# Substitutions in a minibinder against the LeuA allosteric domain

The target is a bacterial protein containing the allosteric (dimerisation) domain of 2-isopropylmalate synthase, LeuA. The sequence used here may represent just one domain of that protein.

Target sequence: MPERPVIVHVQESLEGGDVRVTVTLSWEDEEFSGQAVGGTGDSTLPRLVGEATLHAIEKVAHDAITLDLSAVATQELGDVRIALAQVDITNLSERFVGSAVIRDDDPSLATVRAVLDALNRRISLLDS

The starting design, a 67-residue minibinder: QRLSMEYDPKTRTATFTRHLFEDGGIRYSIARIAAEKARLLRENPDGSPEAIRQALEDIMEANRLPQ

Folding the sequences together gives this model.
């Protein structure tokens, strides 16, 4: 089976009203990081985390693909909360949705996982 | 997974890092820590670096999850 990127770090830095998110992935023994910056707010942080994840994935692919985070959401499913991410591979005109269970009251980490889940079917693009 | 905290007093920047490749360790409510650190920095503009670091550690300790 193809390998998947491994989540190494999720960093959230707060200075005044600005939040900086850095997501670091490991792929084939190399580390790749992506960043996003925005203001504070509950709805802003999951989007920043998803965007940072997409930027890290673009680095894994050596910028051979262009990604856009068209939507993020949190939903309840029974007694579980889930993170949802809608990801466009814009240079291929493809759209995927991914999901992950929110554990440990950590919707940000679940959003990283949801983005990776959305792109799981196209993992071969990382070998370009 | 492990959570670490750094505070840079020159920029008044609090950074929390999740290290996902490590097993074990103390689990934390990440959402509550994020909210409380924002409030801490907003409400303590004149806080000394040592007081801010201690308060950030207190926030982490207060938001541990059951193992």
């Amino acid at each position: 089976m193809p390998e998947r990127p491994v989540i190494v770090h999720v960093q959230e830095s707060l200075e005044g009203g600005d939040v900086r998110v850095t997501v670091t992935l490991s792929w084939e023994d190399e580390e790749f990081s992506g960043q996003a910056v925005g203001g504070t707010g509950d709805s802003t942080l999951p989007r920043l985390v998803g965007e940072a994840t997409l930027h890290a994935i673009e680095k894994v692919a050596h910028d051979a693909i262009t990604l856009d985070l068209s939507a993020v959401a949190t939903q309840e499913l029974g007694d579980v909360r889930i993170a949802l991410a809608q990801v466009d591979i814009t240079n291929l005109s493809e759209r995927f949705v991914g999901s992950a269970v929110i554990r440990d009251d950590d919707p940000s980490l679940a959003t990283v996982r949801a983005v990776l889940d959305a792109l799981n079917r196209r993992i071969s693009l990382l070998d370009s | 997974q492990r959570l670490s905290m750094e505070y840079d007093p020159k920029t008044r920047t609090a950074t929390f890092t999740r290290h996902l490749f490590e097993d074990g360790g103390i689990r934390y409510s990440i959402a509550r820590i994020a909210a409380e650190k924002a409030r801490l920095l907003r409400e303590n503009p004149d806080g000394s670096p040592e007081a801010i670091r201690q308060a950030l550690e207190d926030i982490m300790e207060a938001n541990r999850l059951p193992q």

The site has two main parts. A target strand, V6 to E15, offers backbone hydrogen bonds and pairs with the binder's second strand. Nearby, an acidic target loop, D104 to D106, leads into a helix and meets binder loops and the start of the binder's first helix.

Every structure and outcome here is computed rather than measured, with each effect reflecting how a prediction model rates the interface. Each trial is compared with the parent sequence, meaning the best design so far. Target residues are always labelled as such, and all others belong to the binder.

## Trial 1: R32E

The R32E mutant looks like a wash in the prediction. Position 32, in the first helix, only grazes target D105 as either arginine or glutamate, which may be why reversing its charge matters little. The parent sequence keeps R32.

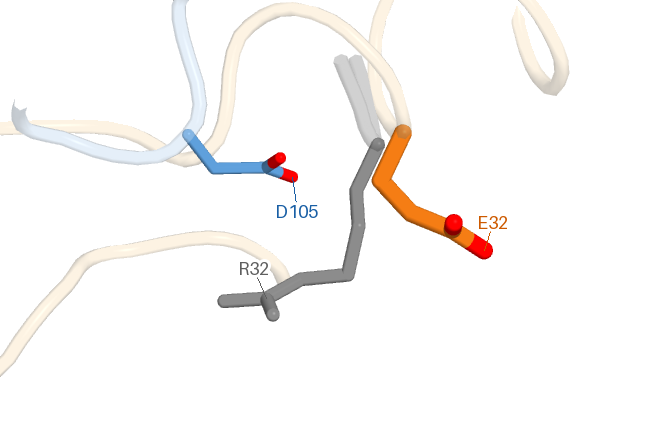
R32E beside target D105, with the old side chain in gray, the new one in orange and target residues in blue. In every panel, a dashed line is a polar contact in that particular model; the text counts only contacts that most of the models share.

## Trial 2: L20P + F21E

If L20P + F21E is made, the binder is predicted to bind far worse. In the parent sequence, loop residue L20 nestles against target I7, V8, H9 and L109 and shares a backbone hydrogen bond with target V8, which F21 also touches.

The variant cannot be placed reliably on the target. Proline lacks a backbone amide hydrogen and glutamate brings charge to a greasy patch, so either could be responsible. Neither is kept.

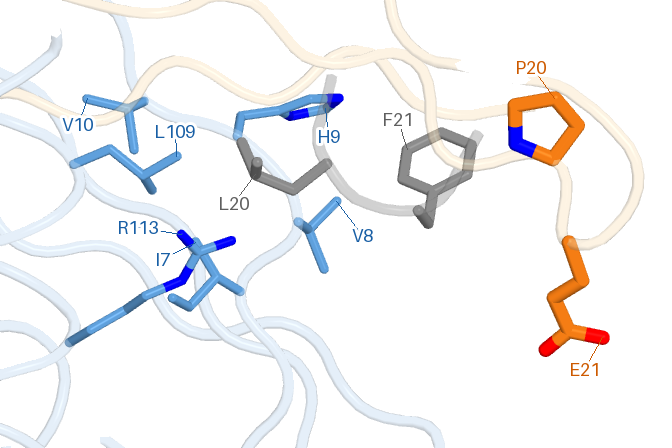
L20P + F21E laid onto the parent sequence's pose, with target I7, V8, H9, V10, L109 and R113.

## Trial 3: A14F + K37H

Introducing A14F + K37H sharply lowers the binder's predicted affinity. Strand residue A14 pairs its backbone with target L14, while helix residue K37 leans on that leucine and hydrogen-bonds to the backbone of target E12. The variant has no trustworthy bound arrangement. Crowding by the new rings is plausible, but their effects cannot be separated, and both are dropped.

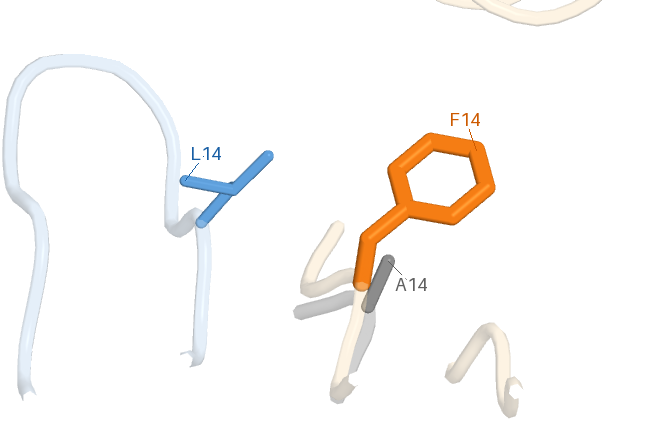
A14F with target L14.

## Trial 4: K37S

Built from the parent sequence, the K37S variant is predicted to be much the stronger binder. Serine gives up the hydrogen bond to target E12 and only brushes target L14, but F16 now settles against that leucine. A shorter side chain on the helix may let the strands fit together better, outweighing the lost bond. K37S joins the parent sequence.

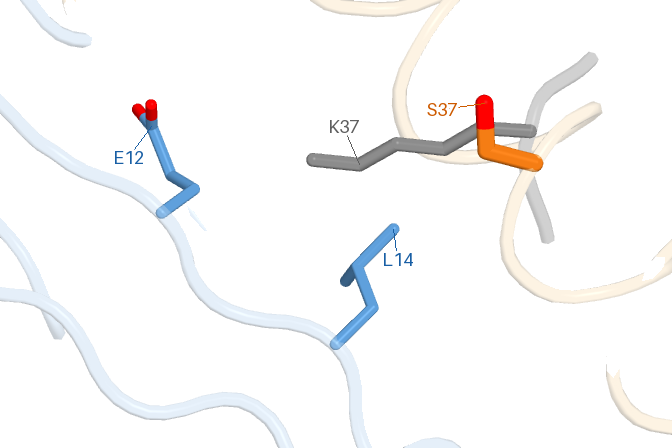
K37S with target E12 and L14.

## Trial 5: R27E

Here is the deal with the R27E variant: it is expected to bind far worse. Loop residue R27 forms a salt bridge with target D104, whereas glutamate finds no lasting contact, probably because the acidic loop repels it. Farther away, H19 loses its hydrogen bond to target H9, and L20 its packing against target V8 and H9. R27 stays.

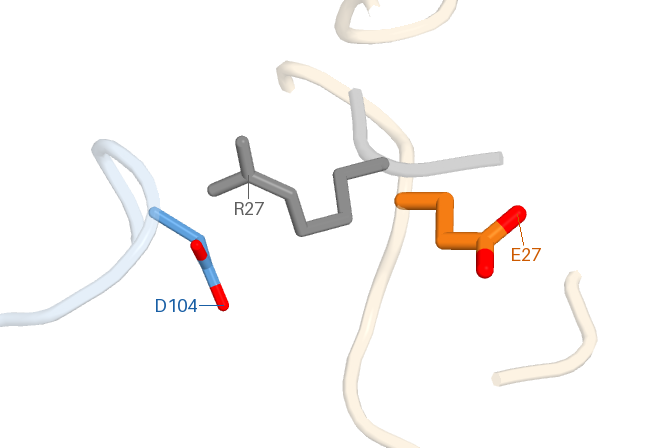
R27E with target D104.

## Trial 6: R27E + A34T

Honestly, the R27E + A34T mutant looks level with the parent sequence in predicted binding. E27 sits near the like charge of target D104, and L20 again loses packing. However, where helix residue A34 hardly reached target L14, threonine rests against it and hydrogen-bonds to target E12.

Since R27E alone is very costly, A34T appears to make up the difference. A neutral result can therefore hide opposing effects. The pair is not carried forward.

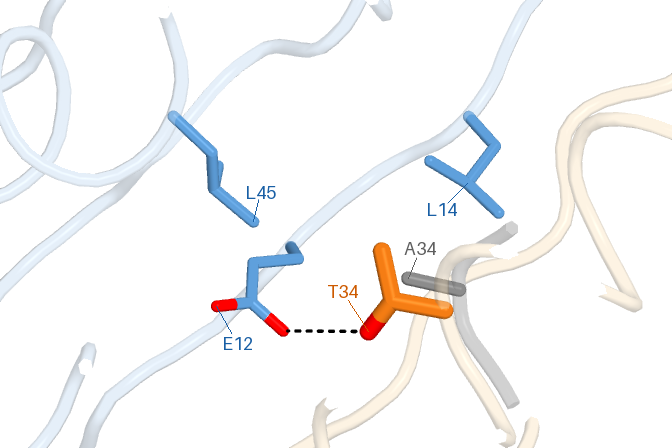
A34T with target E12, L14 and L45.

## Trial 7: R12Y

If R12Y is made, the binder is expected to bind worse. Both side chains at this strand position make only glancing contact with target L14 and E15, so the contacts do not explain the loss. The parent sequence is unchanged.

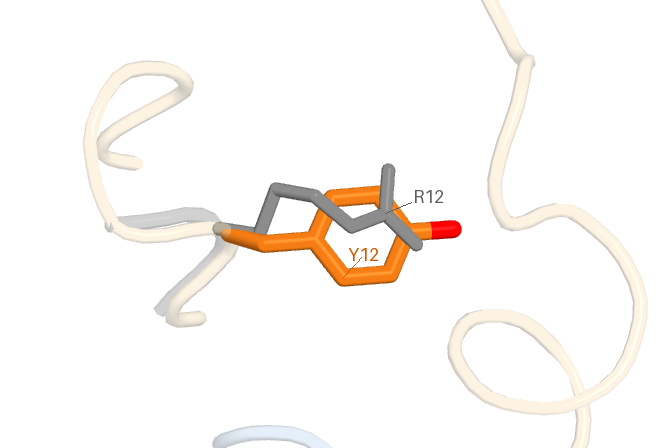
R12Y, with no target residue close enough to be drawn.

## Trial 8: T17M

Introducing T17M greatly lowers the computed affinity. Both residues lie against target H9 and Q11, but only threonine hydrogen-bonds to the glutamine. H19 also loses its hydrogen bond to target H9, and L20 its packing there. Threonine's hydroxyl and strand-favoring branched shape probably help align this stretch, and T17 is retained.

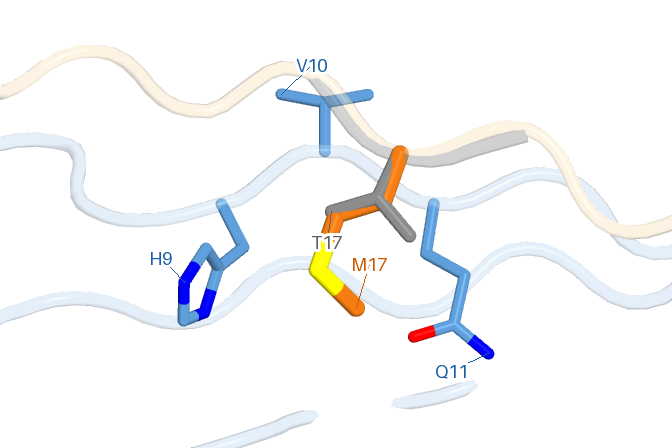
T17M with target H9, V10 and Q11.

## Trial 9: R27Y

Made from the parent sequence, the R27Y variant is modelled as much the weaker binder. Tyrosine still touches target D104 but cannot form the salt bridge. Packing also disappears between T13 and target S13, and between L20 and target V8 and H9. Together with R27E, this suggests that position 27 needs positive charge as well as reach. Arginine remains.

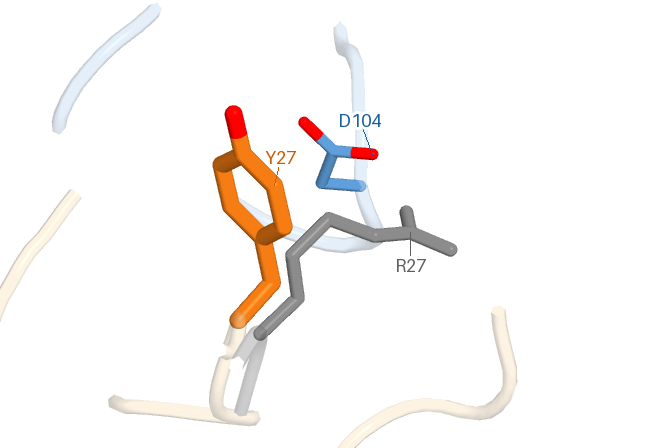
R27Y with target D104.

## Trial 10: I30P

So here is how the I30P variant fares: it is predicted to bind far better. Proline sits against target D106 just as isoleucine did, while target H9 loses its hydrogen bond from H19 and its packing with L20.

These contacts do not account for the gain. Proline often suits the start of a helix, however, and may stiffen this one in a useful shape beside the acidic loop. I30P joins K37S in the parent sequence.

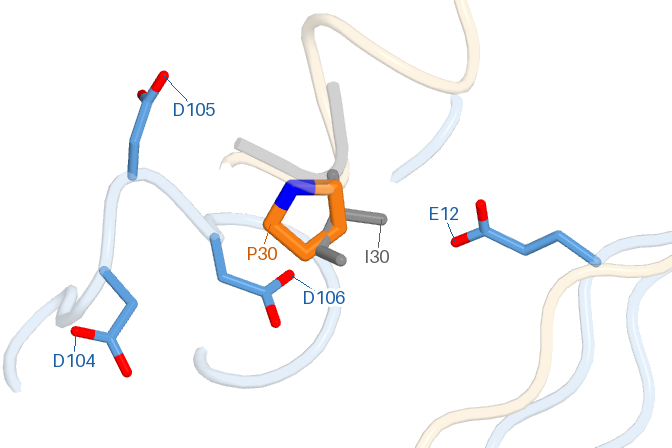
I30P with target E12, D104, D105 and D106.

## Trial 11: L65H

The L65H mutant looks like a large step backward in predicted binding. L65, in a loop near the binder's C-terminus, rests against target D104, while histidine holds no consistent contact. New packing of R27 against target D104 and A34 against target L14 evidently fails to compensate. Leucine may help by shielding the neighboring salt bridge from water, and it is kept.

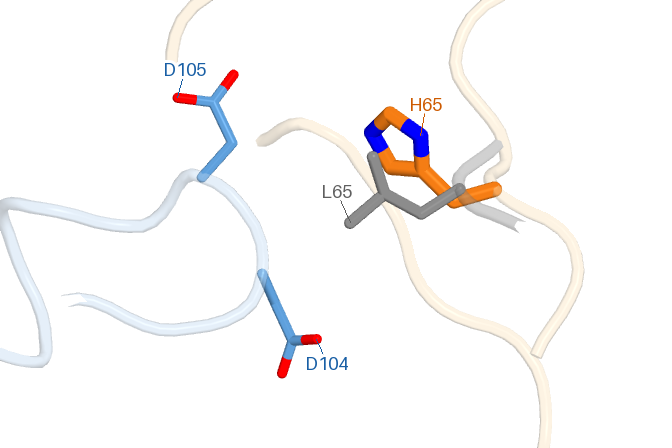
L65H with target D104 and D105.

## Trial 12: R12N

If R12N is made, the binder is predicted to bind about equally well. Asparagine skims target L14 and E15 as arginine does, and T15 gains packing against target S13. Positive charge thus seems dispensable here, so its removal is unlikely to explain the R12Y result. R12N is not adopted.

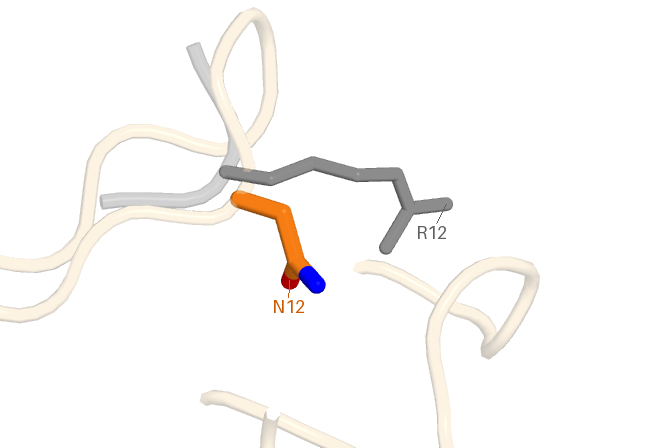
R12N, with no target residue near enough to be shown.

## Trial 13: A31S

Introducing A31S leaves the predicted affinity about where it was. Alanine, early in the first helix, lies at the fringe of target D105 and P107. Serine hydrogen-bonds to both the backbone and side chain of target D105, and R42 gains contact with target G16. The new bonds may only repay the cost of taking polar groups out of water. The parent sequence is unchanged.

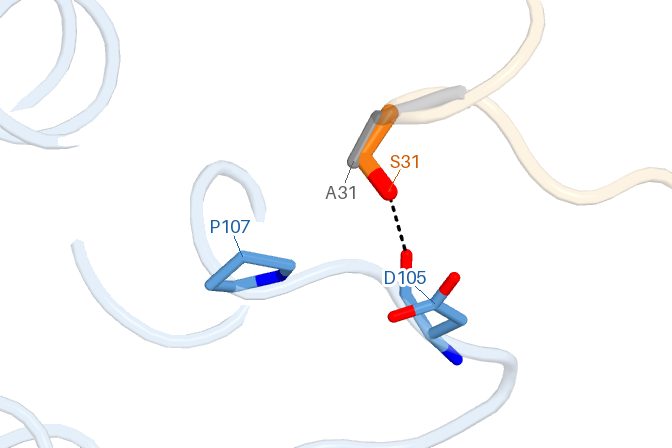
A31S with target D105 and P107.

## Trial 14: L65A

Derived from the parent sequence, the L65A variant is computed to be the weaker binder by a wide margin. Alanine loses the contact with target D104, although T15 picks up packing against target S13. With both a small residue and a polar ring faring badly, leucine's size and hydrophobic shape seem to matter. L65 stays.

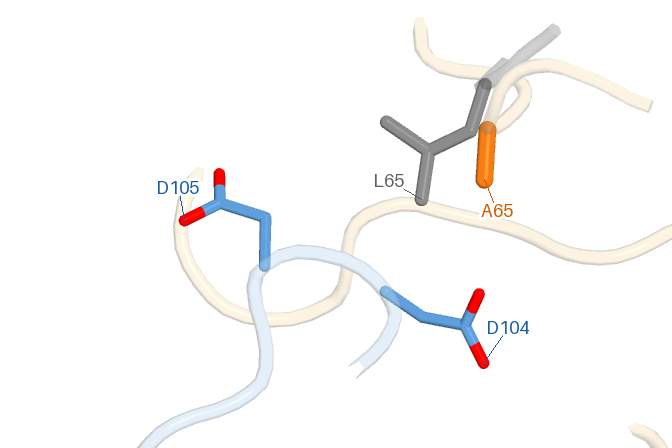
L65A with target D104 and D105.

## Trial 15: A14I

Here is the story with the A14I variant: it is expected to bind worse. The backbone hydrogen bond to target L14 survives, but L41 no longer presses against that leucine, nor T13 against target S13. The added bulk may push these neighbors out of place, so A14 is retained.

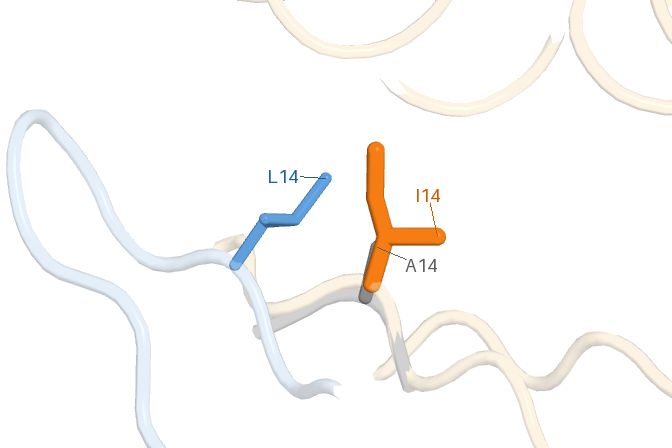
A14I with target L14.

## Trial 16: T13K

Honestly, the T13K mutant looks like a wash in the model. Threonine at this strand position touches target S13 and E15, and lysine keeps only the latter contact. No salt bridge appears despite the opposite charges, perhaps because lysine stays mobile in water. The parent sequence keeps T13.

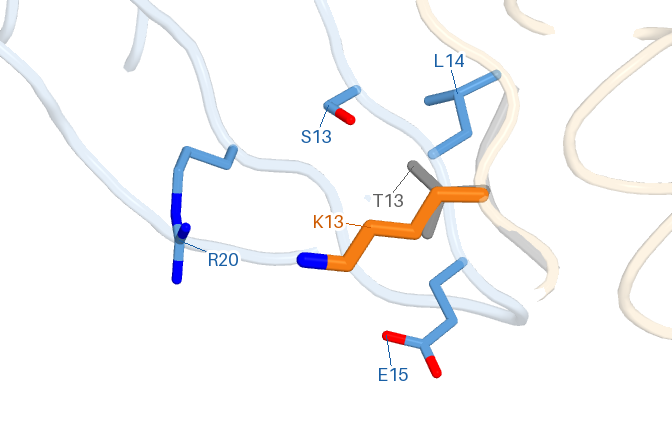
T13K with target S13, L14, E15 and R20.

## Trial 17: A31S + A34L

If A31S + A34L is made, the binder is predicted to bind better. S31 hydrogen-bonds to target D105 and lies against target P107. L34 fills the space by target E12, L14 and L45, which alanine scarcely reached. R18 gains packing with target D106 and A38 with target L14, while T13 loses it with target S13 and F16 with target L14.

A31S alone is neutral in the same parent sequence, so the gain probably comes from leucine covering hydrophobic surface, though cooperation with serine remains possible. Both substitutions are carried forward.

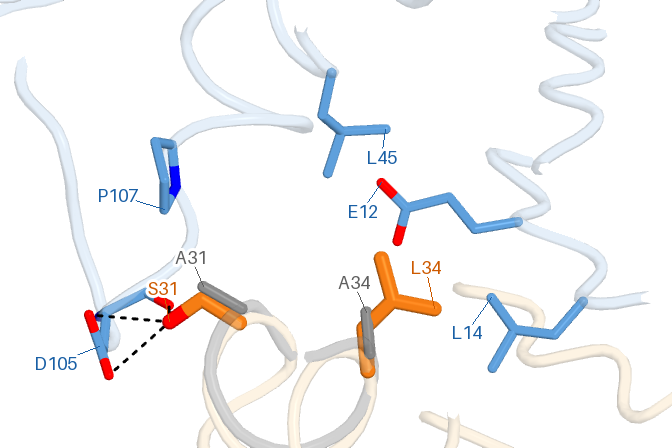
A31S + A34L with target E12, L14, L45, D105 and P107.

## Trial 18: L20W

Introducing L20W lowers the modelled affinity. Tryptophan still meets target I7 and L109 but loses both the packing and the backbone hydrogen bond with target V8. T17 and H19 slip off target H9, and F21 off target V6, although F16 regains target L14. The large ring seems to pry open this end of the strand pairing, and L20 is kept.

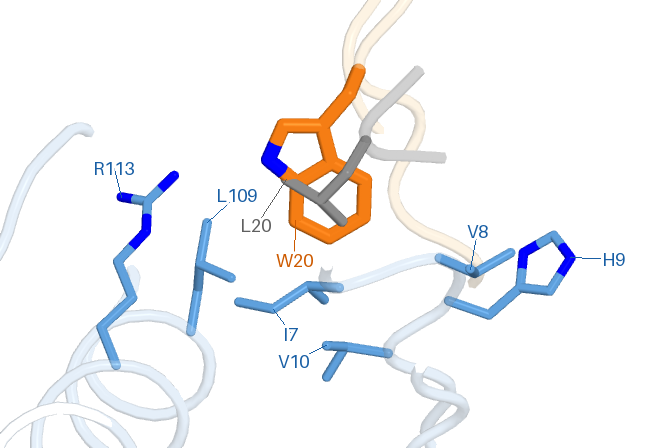
L20W with target I7, V8, H9, V10, L109 and R113.

## The resulting design

The best design overall carries I30P + A31S + A34L + K37S. It is predicted to bind far better than the starting design, and its interface is modelled with confidence.

Final sequence: QRLSMEYDPKTRTATFTRHLFEDGGIRYSPSRILAESARLLRENPDGSPEAIRQALEDIMEANRLPQ

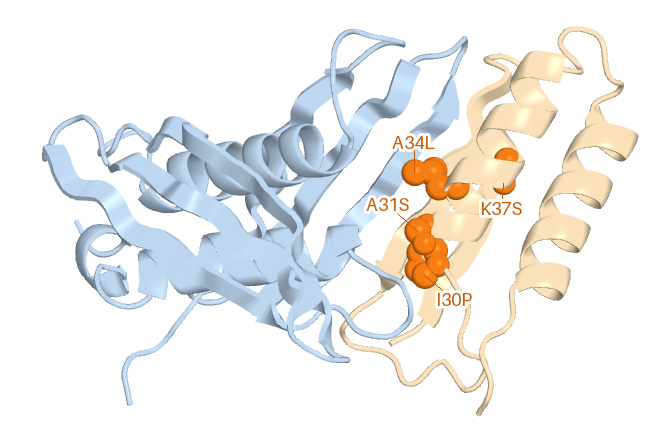
The whole final complex, with the target in pale blue, the binder in pale orange and the side chains that differ from the start as orange spheres.

## What this target wants from a binder

The predictions favor an intact strand pairing, with the backbones of A14, F16, R18 and L20 bonded to target L14, E12, V10 and V8, respectively. Along it, they prefer a small residue at 14, threonine at 17 to bond with target Q11, and leucine at 20 to fit against target I7, V8 and L109.

At the acidic loop, they favor a positive arginine at 27 and a hydrophobic leucine at 65, both meeting target D104, with proline at 30. In the final model, R18 also forms salt bridges with target E12 and D106, though no trial tests it. S31 and R32 engage target D105, but single substitutions at those positions change little. Along the helix, the preference is for leucine at 34 to cover target L14 and L45, with a small serine at 37.

The predictions argue against extra bulk at 14 or 20, methionine at 17, tyrosine at 12, and the combination of proline at 20 with glutamate at 21. They also strongly disfavor simply removing the charge at 27 or the leucine at 65, the partners of target D104.